# Side-chain choices for an antibody Fv against HicA

The target was the HicA toxin of a toxin-antitoxin system from Gammaproteobacteria.

Target sequence (residues cited without a prefix): MTKIIYTNVITAFKGAGTSMRCQEAKALLRKLDFELKDGRRGGHKVYTHPHIASFTSGSLNCDHGRNPEIKKPYIKKIIKVLEKYENELVKYLEKRNE

Starting Fv (heavy chain H: and light chain L:, each numbered sequentially): VH: QVQLQESGPGLVKPSETLSLTCTVSGFSSSDYYDHWVRQAPGKGLEWLGVITDKGNAGYNTPFTSRLTISVDTSKNQFSLKLSSVTAADTAVYYCARSIFGALDHWGQGTLVTVSS VL: EIVLTQSPDFQSVTPKEKVTITCRASQSVVNLLHWYQQKPDQSPKLLIKHATGLVSGIPSRFSGSGSGTDFTLTINSLEAEDAATYYCQQTYGVRSTFGQGTKLEIK

Backbone model:
């Protein structure tokens, strides 16, 4: 169950092409219980994970417009975070579902 | 090229346990998940559950009390046991493998009939 | 549970016409939506993965579009061999689900 949740989220980011809607990226991160906060500027977002002690934070920018998007460099950074912390995320998700 | 094949009895009596095995041949270069899907005659596809190569299984909600999926990596097999079957469990049963979420590879399917 | 509702349930179509089939999800599945073709007495066959990704070996007349809750499978210039039942599947949720299916027949 829990490895599937992680795999489905990282697969969505890997399948996104050159951009993804910002709200969809936020929903994917929230599926893994990341918390998202606005930064000092309007498009800047910071994500943290309250249960992964080794992870401090990551960032992304939503562009401006009616349907803000994040661009491929930020998608790649998110993928790298998810890969780096895969074991911790999977272990966390297993405990959450116990 | 990955190939999957279902095997097991085609006829099961009501209240007994339906047991199927999927044998996988070929190599996958990516992480994968193995699934069971069924299709009642004239009906749509119904996802039953999934298992990882480490034996972690997940089940569709209606089946959580009756379904067990297991893996034997030494034999390249994974299996399904569905207990307390009724006529409603009559279906073609497919095994399938996903690599990035989508079911890339399917077995040919096996019909299991639940009848007294 | 994430419910996928396909439209139409059934369509009788003329060869060489453009066909569209829709799949609506009860909540966002992002791009984790896949399309399958199933001919009578055959296993399902993956056509499109991740909403828009055409699978190797699938004819280019098939395409997928959409994200979030609304998705479309398009067959440009339908051929007789495309008579089949088509299913969408989401893999965003912990429990995967299929749409109810859309049967295409040739006039």
């Amino acid at each position: 169950m829990t490895k599937i949740i992680y795999t489905n989220v990282i697969t969505a980011f890997k399948g996104a092409g050159t951009s993804m809607r910002c709200q969809e990226a936020k929903a994917l991160l929230r599926k893994l219980d990341f918390e998202l906060k606005d930064g000092r500027r309007g498009g800047h977002k910071v994500y943290t994970h309250p249960h992964i002690a080794s992870f401090t934070s990551g960032s992304l920018n939503c562009d401006h417009g009616r349907n803000p998007e994040i661009k491929k460099p930020y998608i790649k950074k998110i993928i790298k975070v998810l890969e780096k912390y895969e074991n911790e995320l999977v272990k966390y998700l297993e405990k959450r579902n116990e | 090229q990955v190939q999957l094949q279902e095997s097991g009895p085609g006829l099961v009596k009501p209240s007994e346990t339906l047991s199927l095995t999927c044998t996988v041949s070929g190599f996958s270069s990516s992480d994968y998940y193995d699934h069971w899907v069924r299709q009642a005659p004239g009906k749509g596809l119904e996802w039953l559950g999934v298992i990882t190569d480490k034996g972690n299984a997940g089940y569709n909600t209606p089946f959580t009390s009756r379904l067990t999926i297991s893996v034997d990596t030494s034999k390249n097999q994974f299996s399904l046991k569905l207990s307390s079957v009724t006529a409603a469990d009559t279906a073609v049963y497919y095994c399938a493998r996903s690599i990035f979420g989508a079911l890339d590879h399917w077995g040919q399917g096996t019909l299991v009939t639940v009848s007294s | 549970e994430i419910v996928l509702t396909q439209s139409p349930d059934f369509q009788s179509v003329t060869p060489k016409e453009k066909v569209t089939i829709t799949c609506r999800a009860s909540q966002s599945v992002v791009n984790l939506l896949h399309w399958y073709q199933q001919k009578p007495d055959q296993s399902p066959k993956l056509l499109i993965k991740h909403a828009t990704g055409l699978v190797s070996g699938i004819p280019s007349r098939f395409s997928g579009s959409g994200s979030g809750t609304d998705f479309t499978l398009t067959i440009n210039s339908l051929e007789a061999e495309d008579a089949a039942t088509y299913y969408c599947q989401q893999t965003y949720g912990v429990r995967s689900t299929f749409g109810q299916g859309t049967k295409l027949e040739i006039k």

All structures and effects on binding described here were computed, and none was measured.

## The heavy-chain loops, CDR-H2 and CDR-H3

With H:G58R, the binder was expected to bind far less tightly than the starting design. The glycine, in CDR-H2, had only grazed M1 at the target's N-terminus, and with arginine there the Fv could no longer be placed confidently on HicA. Glycine takes up little room and allows unusual backbone angles, so a long, charged side chain may have crowded the terminus or strained the loop. The starting design remained the incumbent, meaning the best design so far.

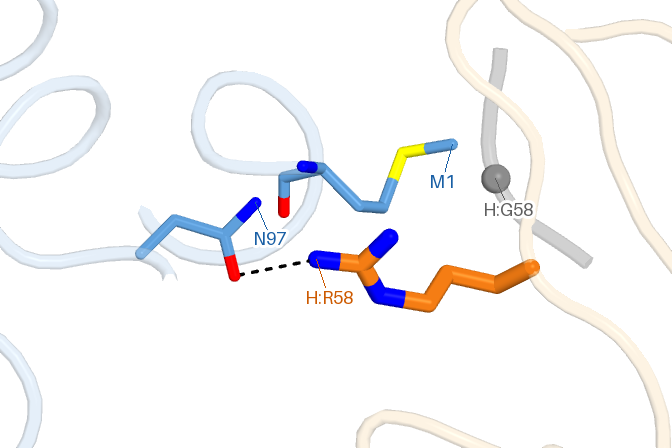
H:G58R is shown near target M1 and N97, with the old side chain in gray, the new one in orange and the target's residues in blue. Here and below, any dashes link polar atoms that lie close in one sampled model; a bond that most other predictions lack is treated as absent in the text.

H:G101L was likely, relative to the incumbent, to be highly detrimental to binding. This CDR-H3 glycine had no consistent contact with the target, yet the leucine mutant gave no reliable model of the complex. Lost contacts therefore did not explain the result, although the loop may have needed glycine's small size or flexibility. The replacement was dropped.

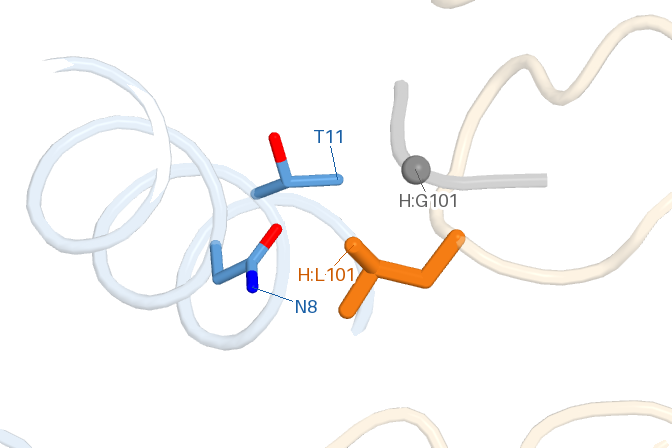
H:G101L is shown with target N8 and T11.

What H:N56K produced, in the prediction, was essentially unaltered binding. The CDR-H2 asparagine had made no lasting contact with HicA, and the longer lysine only brushed M1. The position seemed to lie at the rim of the interface, where a flexible, charged side chain could be accommodated without contributing much. The incumbent kept its asparagine.

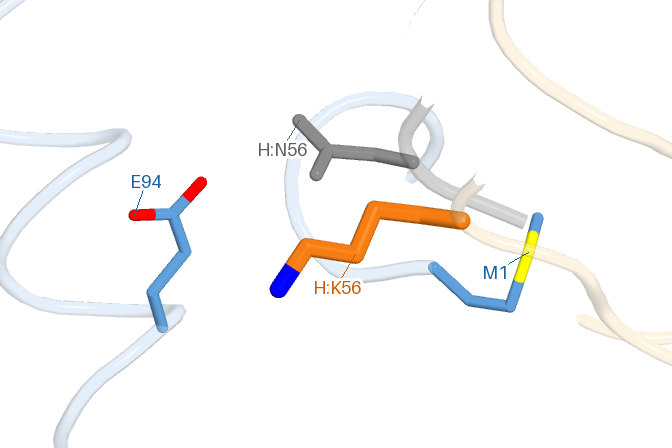
H:N56K is shown with target M1 and E94.

## CDR-L1 and the target helices

Modelling L:N31L suggested much poorer binding to the target. In the incumbent, this CDR-L1 asparagine hydrogen-bonded to the backbone of A12 and G15, both helical residues. With leucine, no dependable binding mode emerged. Leucine is of broadly similar size but has no amide to donate or accept hydrogen bonds, which suggested that those backbone bonds helped to anchor the loop. L:N31 was retained.

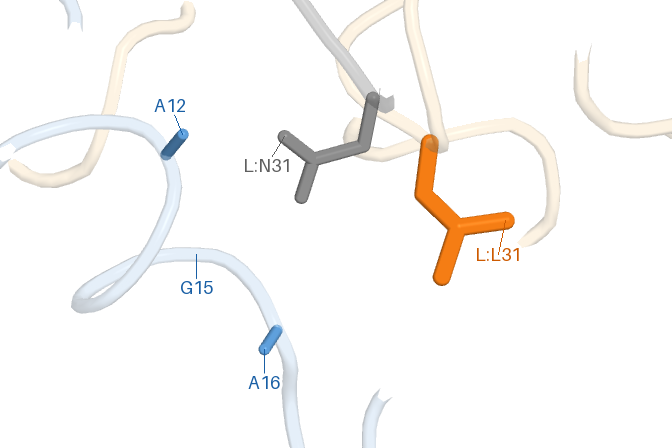
L:N31L is shown with target A12, G15 and A16.

Against the target, L:V30I made for a far worse predicted binder. The valine had rested against E24 and L28, which lay about one helical turn apart, whereas the isoleucine mutant could not be positioned with confidence. Isoleucine keeps valine's branched, hydrophobic character and adds just one carbon. So large a penalty for so modest a change pointed to a snug site, and the valine stayed.

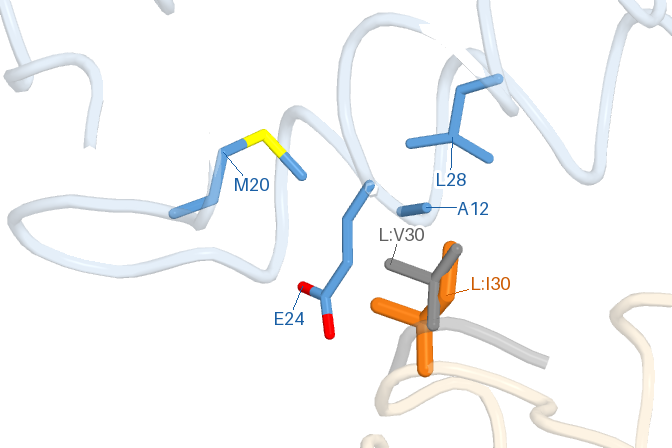
L:V30I is shown with target A12, M20, E24 and L28.

For L:V30L, the predicted outcome was a large loss of affinity. Valine's packing against E24 and L28 again gave way to an uncertain complex. Leucine is the same size as isoleucine but branches farther from the backbone, so moving the branch did not rescue the larger side chain. The simplest reading of both mutants was that the site had little room for anything bigger than valine. The incumbent was unchanged.

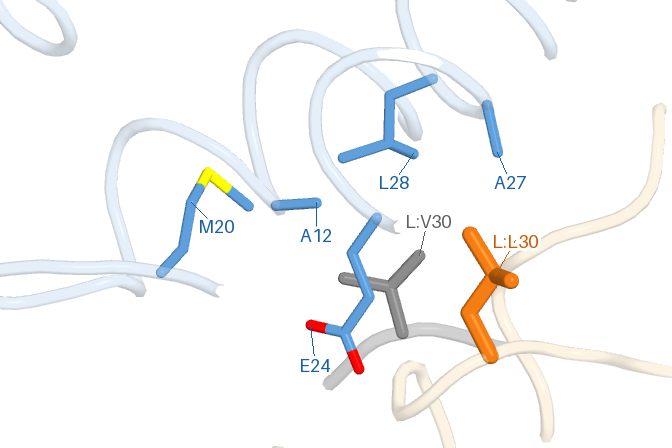
L:V30L is shown with target A12, M20, E24, A27 and L28.

## CDR-H1 and CDR-H3 around T7 and T11

With H:Y33L, the Fv was expected to hold the target much less tightly. The CDR-H1 tyrosine had both packed against T7 and hydrogen-bonded to it, and the leucine version had no trustworthy placement on HicA. Leucine offers neither a flat ring nor a hydroxyl to pair with threonine. Both features disappeared together, so their separate contributions could not be judged. The tyrosine was kept.

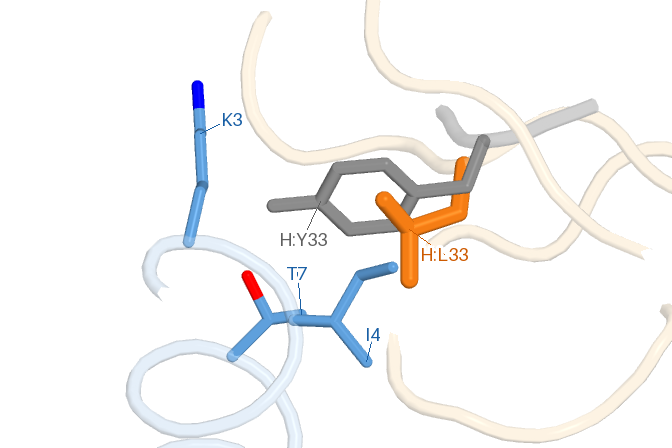
H:Y33L is shown with target K3, I4 and T7.

H:F100D was predicted to be strongly beneficial for binding, relative to the incumbent. The CDR-H3 phenylalanine had lain against T11, while the aspartate made only glancing contact with T7 and T11. Elsewhere, L:S28 gained a hydrogen bond to E24.

Direct packing at the replaced position thus decreased even as the design improved. One plausible explanation was that a bulky ring suited this polar, threonine-bearing stretch of helix poorly, and that a short polar side chain let the whole Fv settle better. Whether size or charge mattered more was not resolved. This mutant became the incumbent.

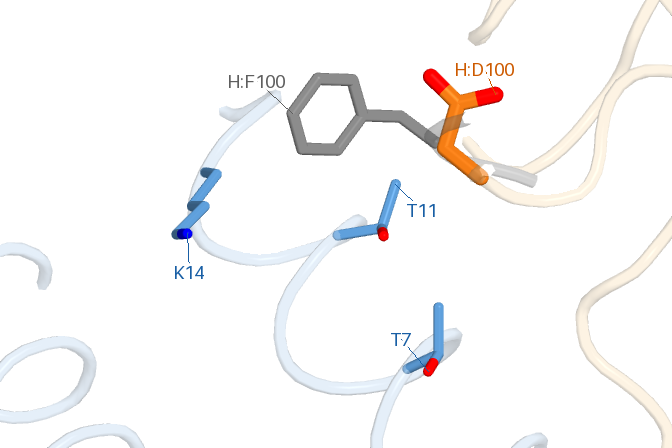
H:F100D is shown with target T7, T11 and K14.

What H:A102G produced on that background was weaker predicted binding. Neither alanine nor glycine at this CDR-H3 position contacted the target consistently, so the effect appeared to be indirect. L:L32 lost its packing against T11, and H:D31 came close to E86, bringing two negative charges together. Removing the methyl group may have loosened the loop and shifted how the Fv sat. The alanine was retained.

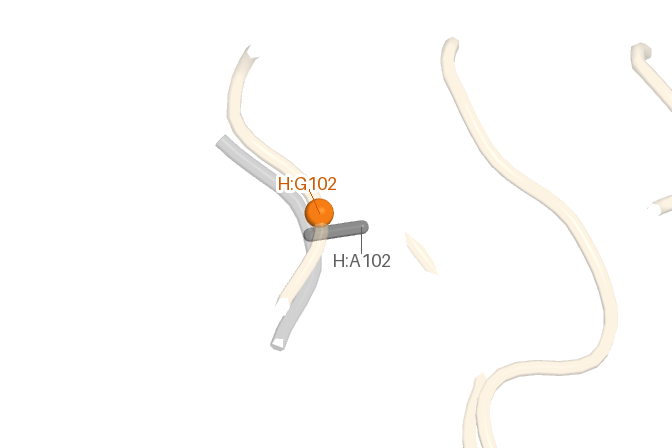
H:A102G is shown, with no target residue near enough to be drawn.

## CDR-H2 and CDR-L1 along the N-terminal region

Evaluating H:T52D suggested better binding in the model. The CDR-H2 threonine had no persistent target contact, but the aspartate packed against T2 in the N-terminal loop. Its neighbours also engaged, with H:N56 packing against T2 and H:K54 forming a salt bridge to E94.

The new carboxylate itself lay near E94, a potential repulsion that the added contacts apparently outweighed. Aspartate often sits well near the start of a helix, where backbone NH groups are exposed, and that may have helped here. The replacement was carried forward, making H:F100D/H:T52D the incumbent.

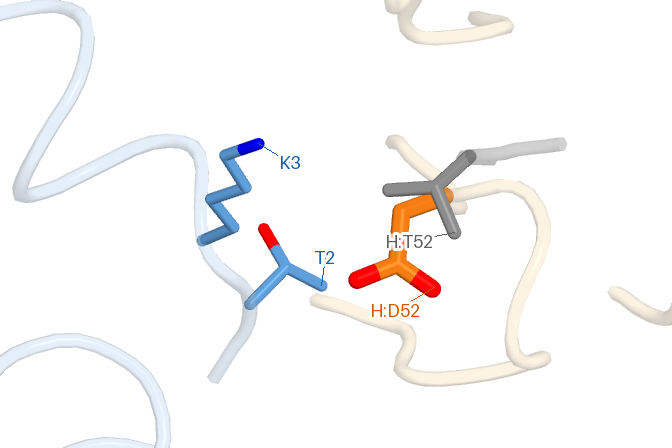
H:T52D is shown with target T2 and K3.

Against HicA, L:L32G made for a worse binder in the calculation. The CDR-L1 leucine had covered N8, T11 and A12 on one face of the helix, and glycine kept none of those contacts. H:D100 gained packing and a backbone hydrogen bond with T11, and L:H50 came to rest against G15. Meanwhile H:D52 moved away from T2 and E94, and the salt bridge between H:K54 and E94 was lost.

The Fv seemed to have shifted in response to the missing side chain, without the new contacts making up for the old. The incumbent kept L:L32.

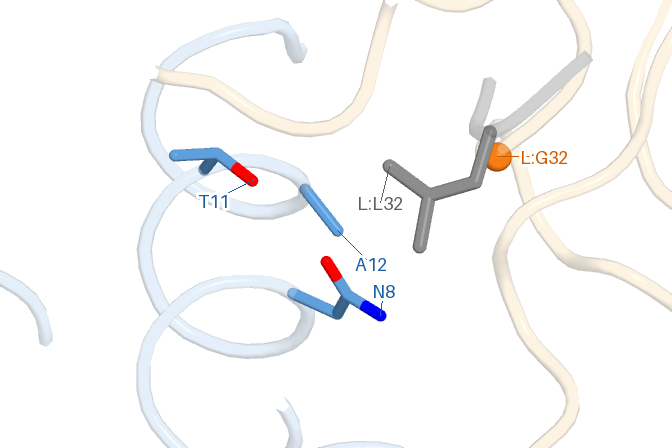
L:L32G is shown with target N8, T11 and A12.

For H:N56L, the prediction was no appreciable change in affinity. By this stage the asparagine packed against T2 and hydrogen-bonded to E94. Leucine gave up that bond and instead lay against M1, T2 and E94, apparently a roughly even trade. Together with the earlier lysine mutant, this suggested a position tolerant of quite different chemistries. The replacement was not adopted.

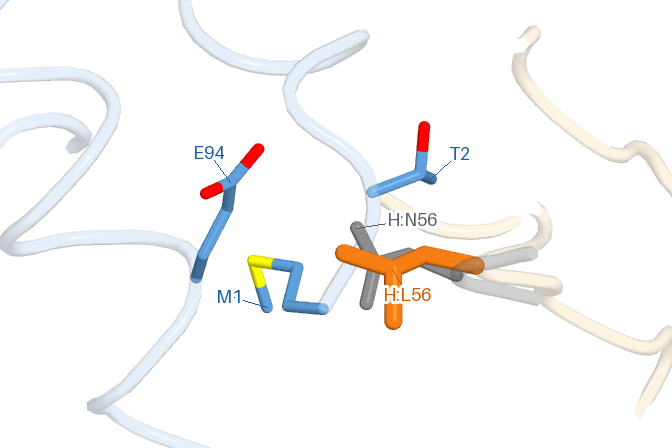
H:N56L is shown with target M1, T2 and E94.

## CDR-L3 near K31

With L:G93S, the binder was expected to bind more tightly. The CDR-L3 glycine had only skimmed K31, and serine made similarly light contact with N8 and K31. The clearer changes were elsewhere: L:V94 gained packing against I4, H:D52 against K3 and H:N56 against M1, while H:D52 no longer sat close to the like charge of E94.

Serine restricts the backbone more than glycine while adding little bulk, so it may have steadied the loop in a way that helped both chains seat. The incumbent became H:F100D/H:T52D/L:G93S.

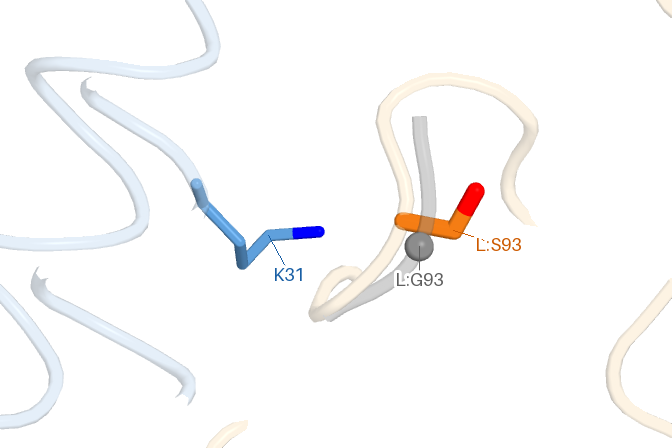
L:G93S is shown with target K31.

## The E94 patch and the N8 to A12 helix face

H:K54R was likely, relative to the incumbent, to be neutral for binding. Like lysine, arginine at this CDR-H2 position packed against E94 and formed a salt bridge with it, while remaining near the positive charge of K3. Nearby, H:N56 gained a hydrogen bond to E94 and lost its packing against M1. Either long, basic side chain appeared able to serve, and the lysine stayed.

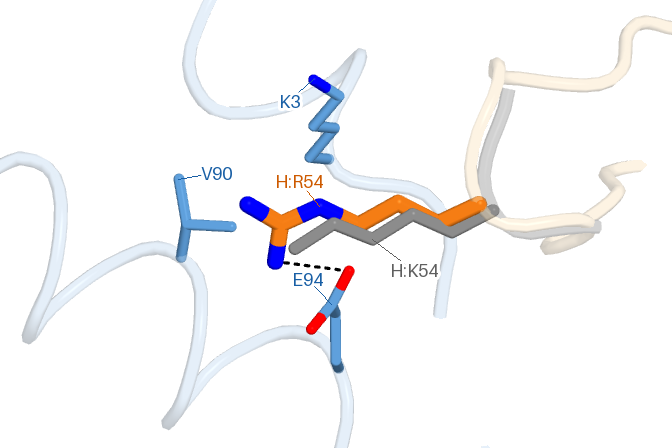
H:K54R is shown with target K3, V90 and E94.

What L:L32E produced was far weaker computed binding. Leucine had packed across N8, T11 and A12, whereas the glutamate mutant yielded no convincing bound arrangement. A carboxylate there would probably have had to shed water with no positive partner among those three residues. Since glycine had also fared worse than leucine, the position seemed to need both bulk and nonpolar character. The replacement was rejected.

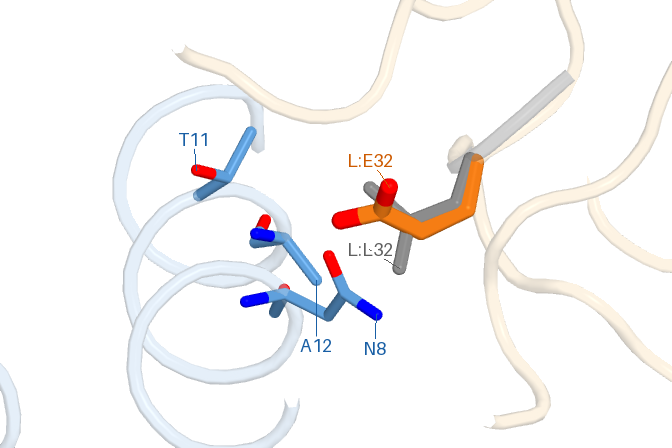
L:L32E is shown laid onto the incumbent's pose, with target N8, T11 and A12.

## The interface as a whole

The best design overall was H:F100D/H:T52D/L:G93S. It was predicted to bind far better than the starting Fv, and its interface was modelled with confidence.

Its sequence: VH: QVQLQESGPGLVKPSETLSLTCTVSGFSSSDYYDHWVRQAPGKGLEWLGVIDDKGNAGYNTPFTSRLTISVDTSKNQFSLKLSSVTAADTAVYYCARSIDGALDHWGQGTLVTVSS VL: EIVLTQSPDFQSVTPKEKVTITCRASQSVVNLLHWYQQKPDQSPKLLIKHATGLVSGIPSRFSGSGSGTDFTLTINSLEAEDAATYYCQQTYSVRSTFGQGTKLEIK

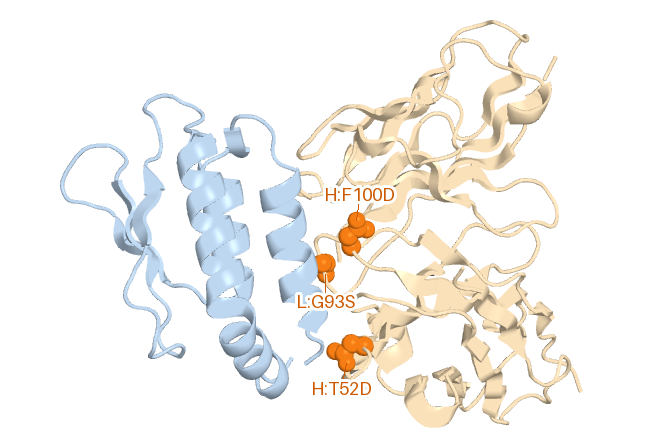
The whole final complex is shown with the target in pale blue, the binder in pale orange and the side chains that differ from the start as orange spheres.

On the light chain, the predictions favored closely fitted side chains against the target's helices. These were a compact valine at L:30 against E24 and L28, an asparagine at L:31 bonding to the backbone of A12 and G15, and a nonpolar leucine at L:32 across N8, T11 and A12. Serine was preferred to glycine at L:93. Around it, L:T91 made a backbone hydrogen bond to N8, L:Y92 lay against L28 and K31, L:V94 met I4 and I5, and L:R95 paired with E98, although those four positions were never varied.

On the heavy chain, the predictions favored tyrosine at H:33 against T7, a short acidic residue at H:100, and polar, charged contacts around the target's N-terminus. In the best design, H:D52 hydrogen-bonded to T2 and the backbone of K3, while H:D31 and H:D53 formed salt bridges with K3. Either lysine or arginine at H:54 could pair with E94, and H:56 was permissive.

The predictions argued against enlarging L:V30, swapping L:N31 or H:Y33 for a side chain unable to hydrogen-bond, stripping L:L32 or making it acidic, and keeping a bulky phenylalanine at H:100. They also favored leaving H:G58, H:G101 and H:A102 alone, even though these small residues made little or no contact with HicA.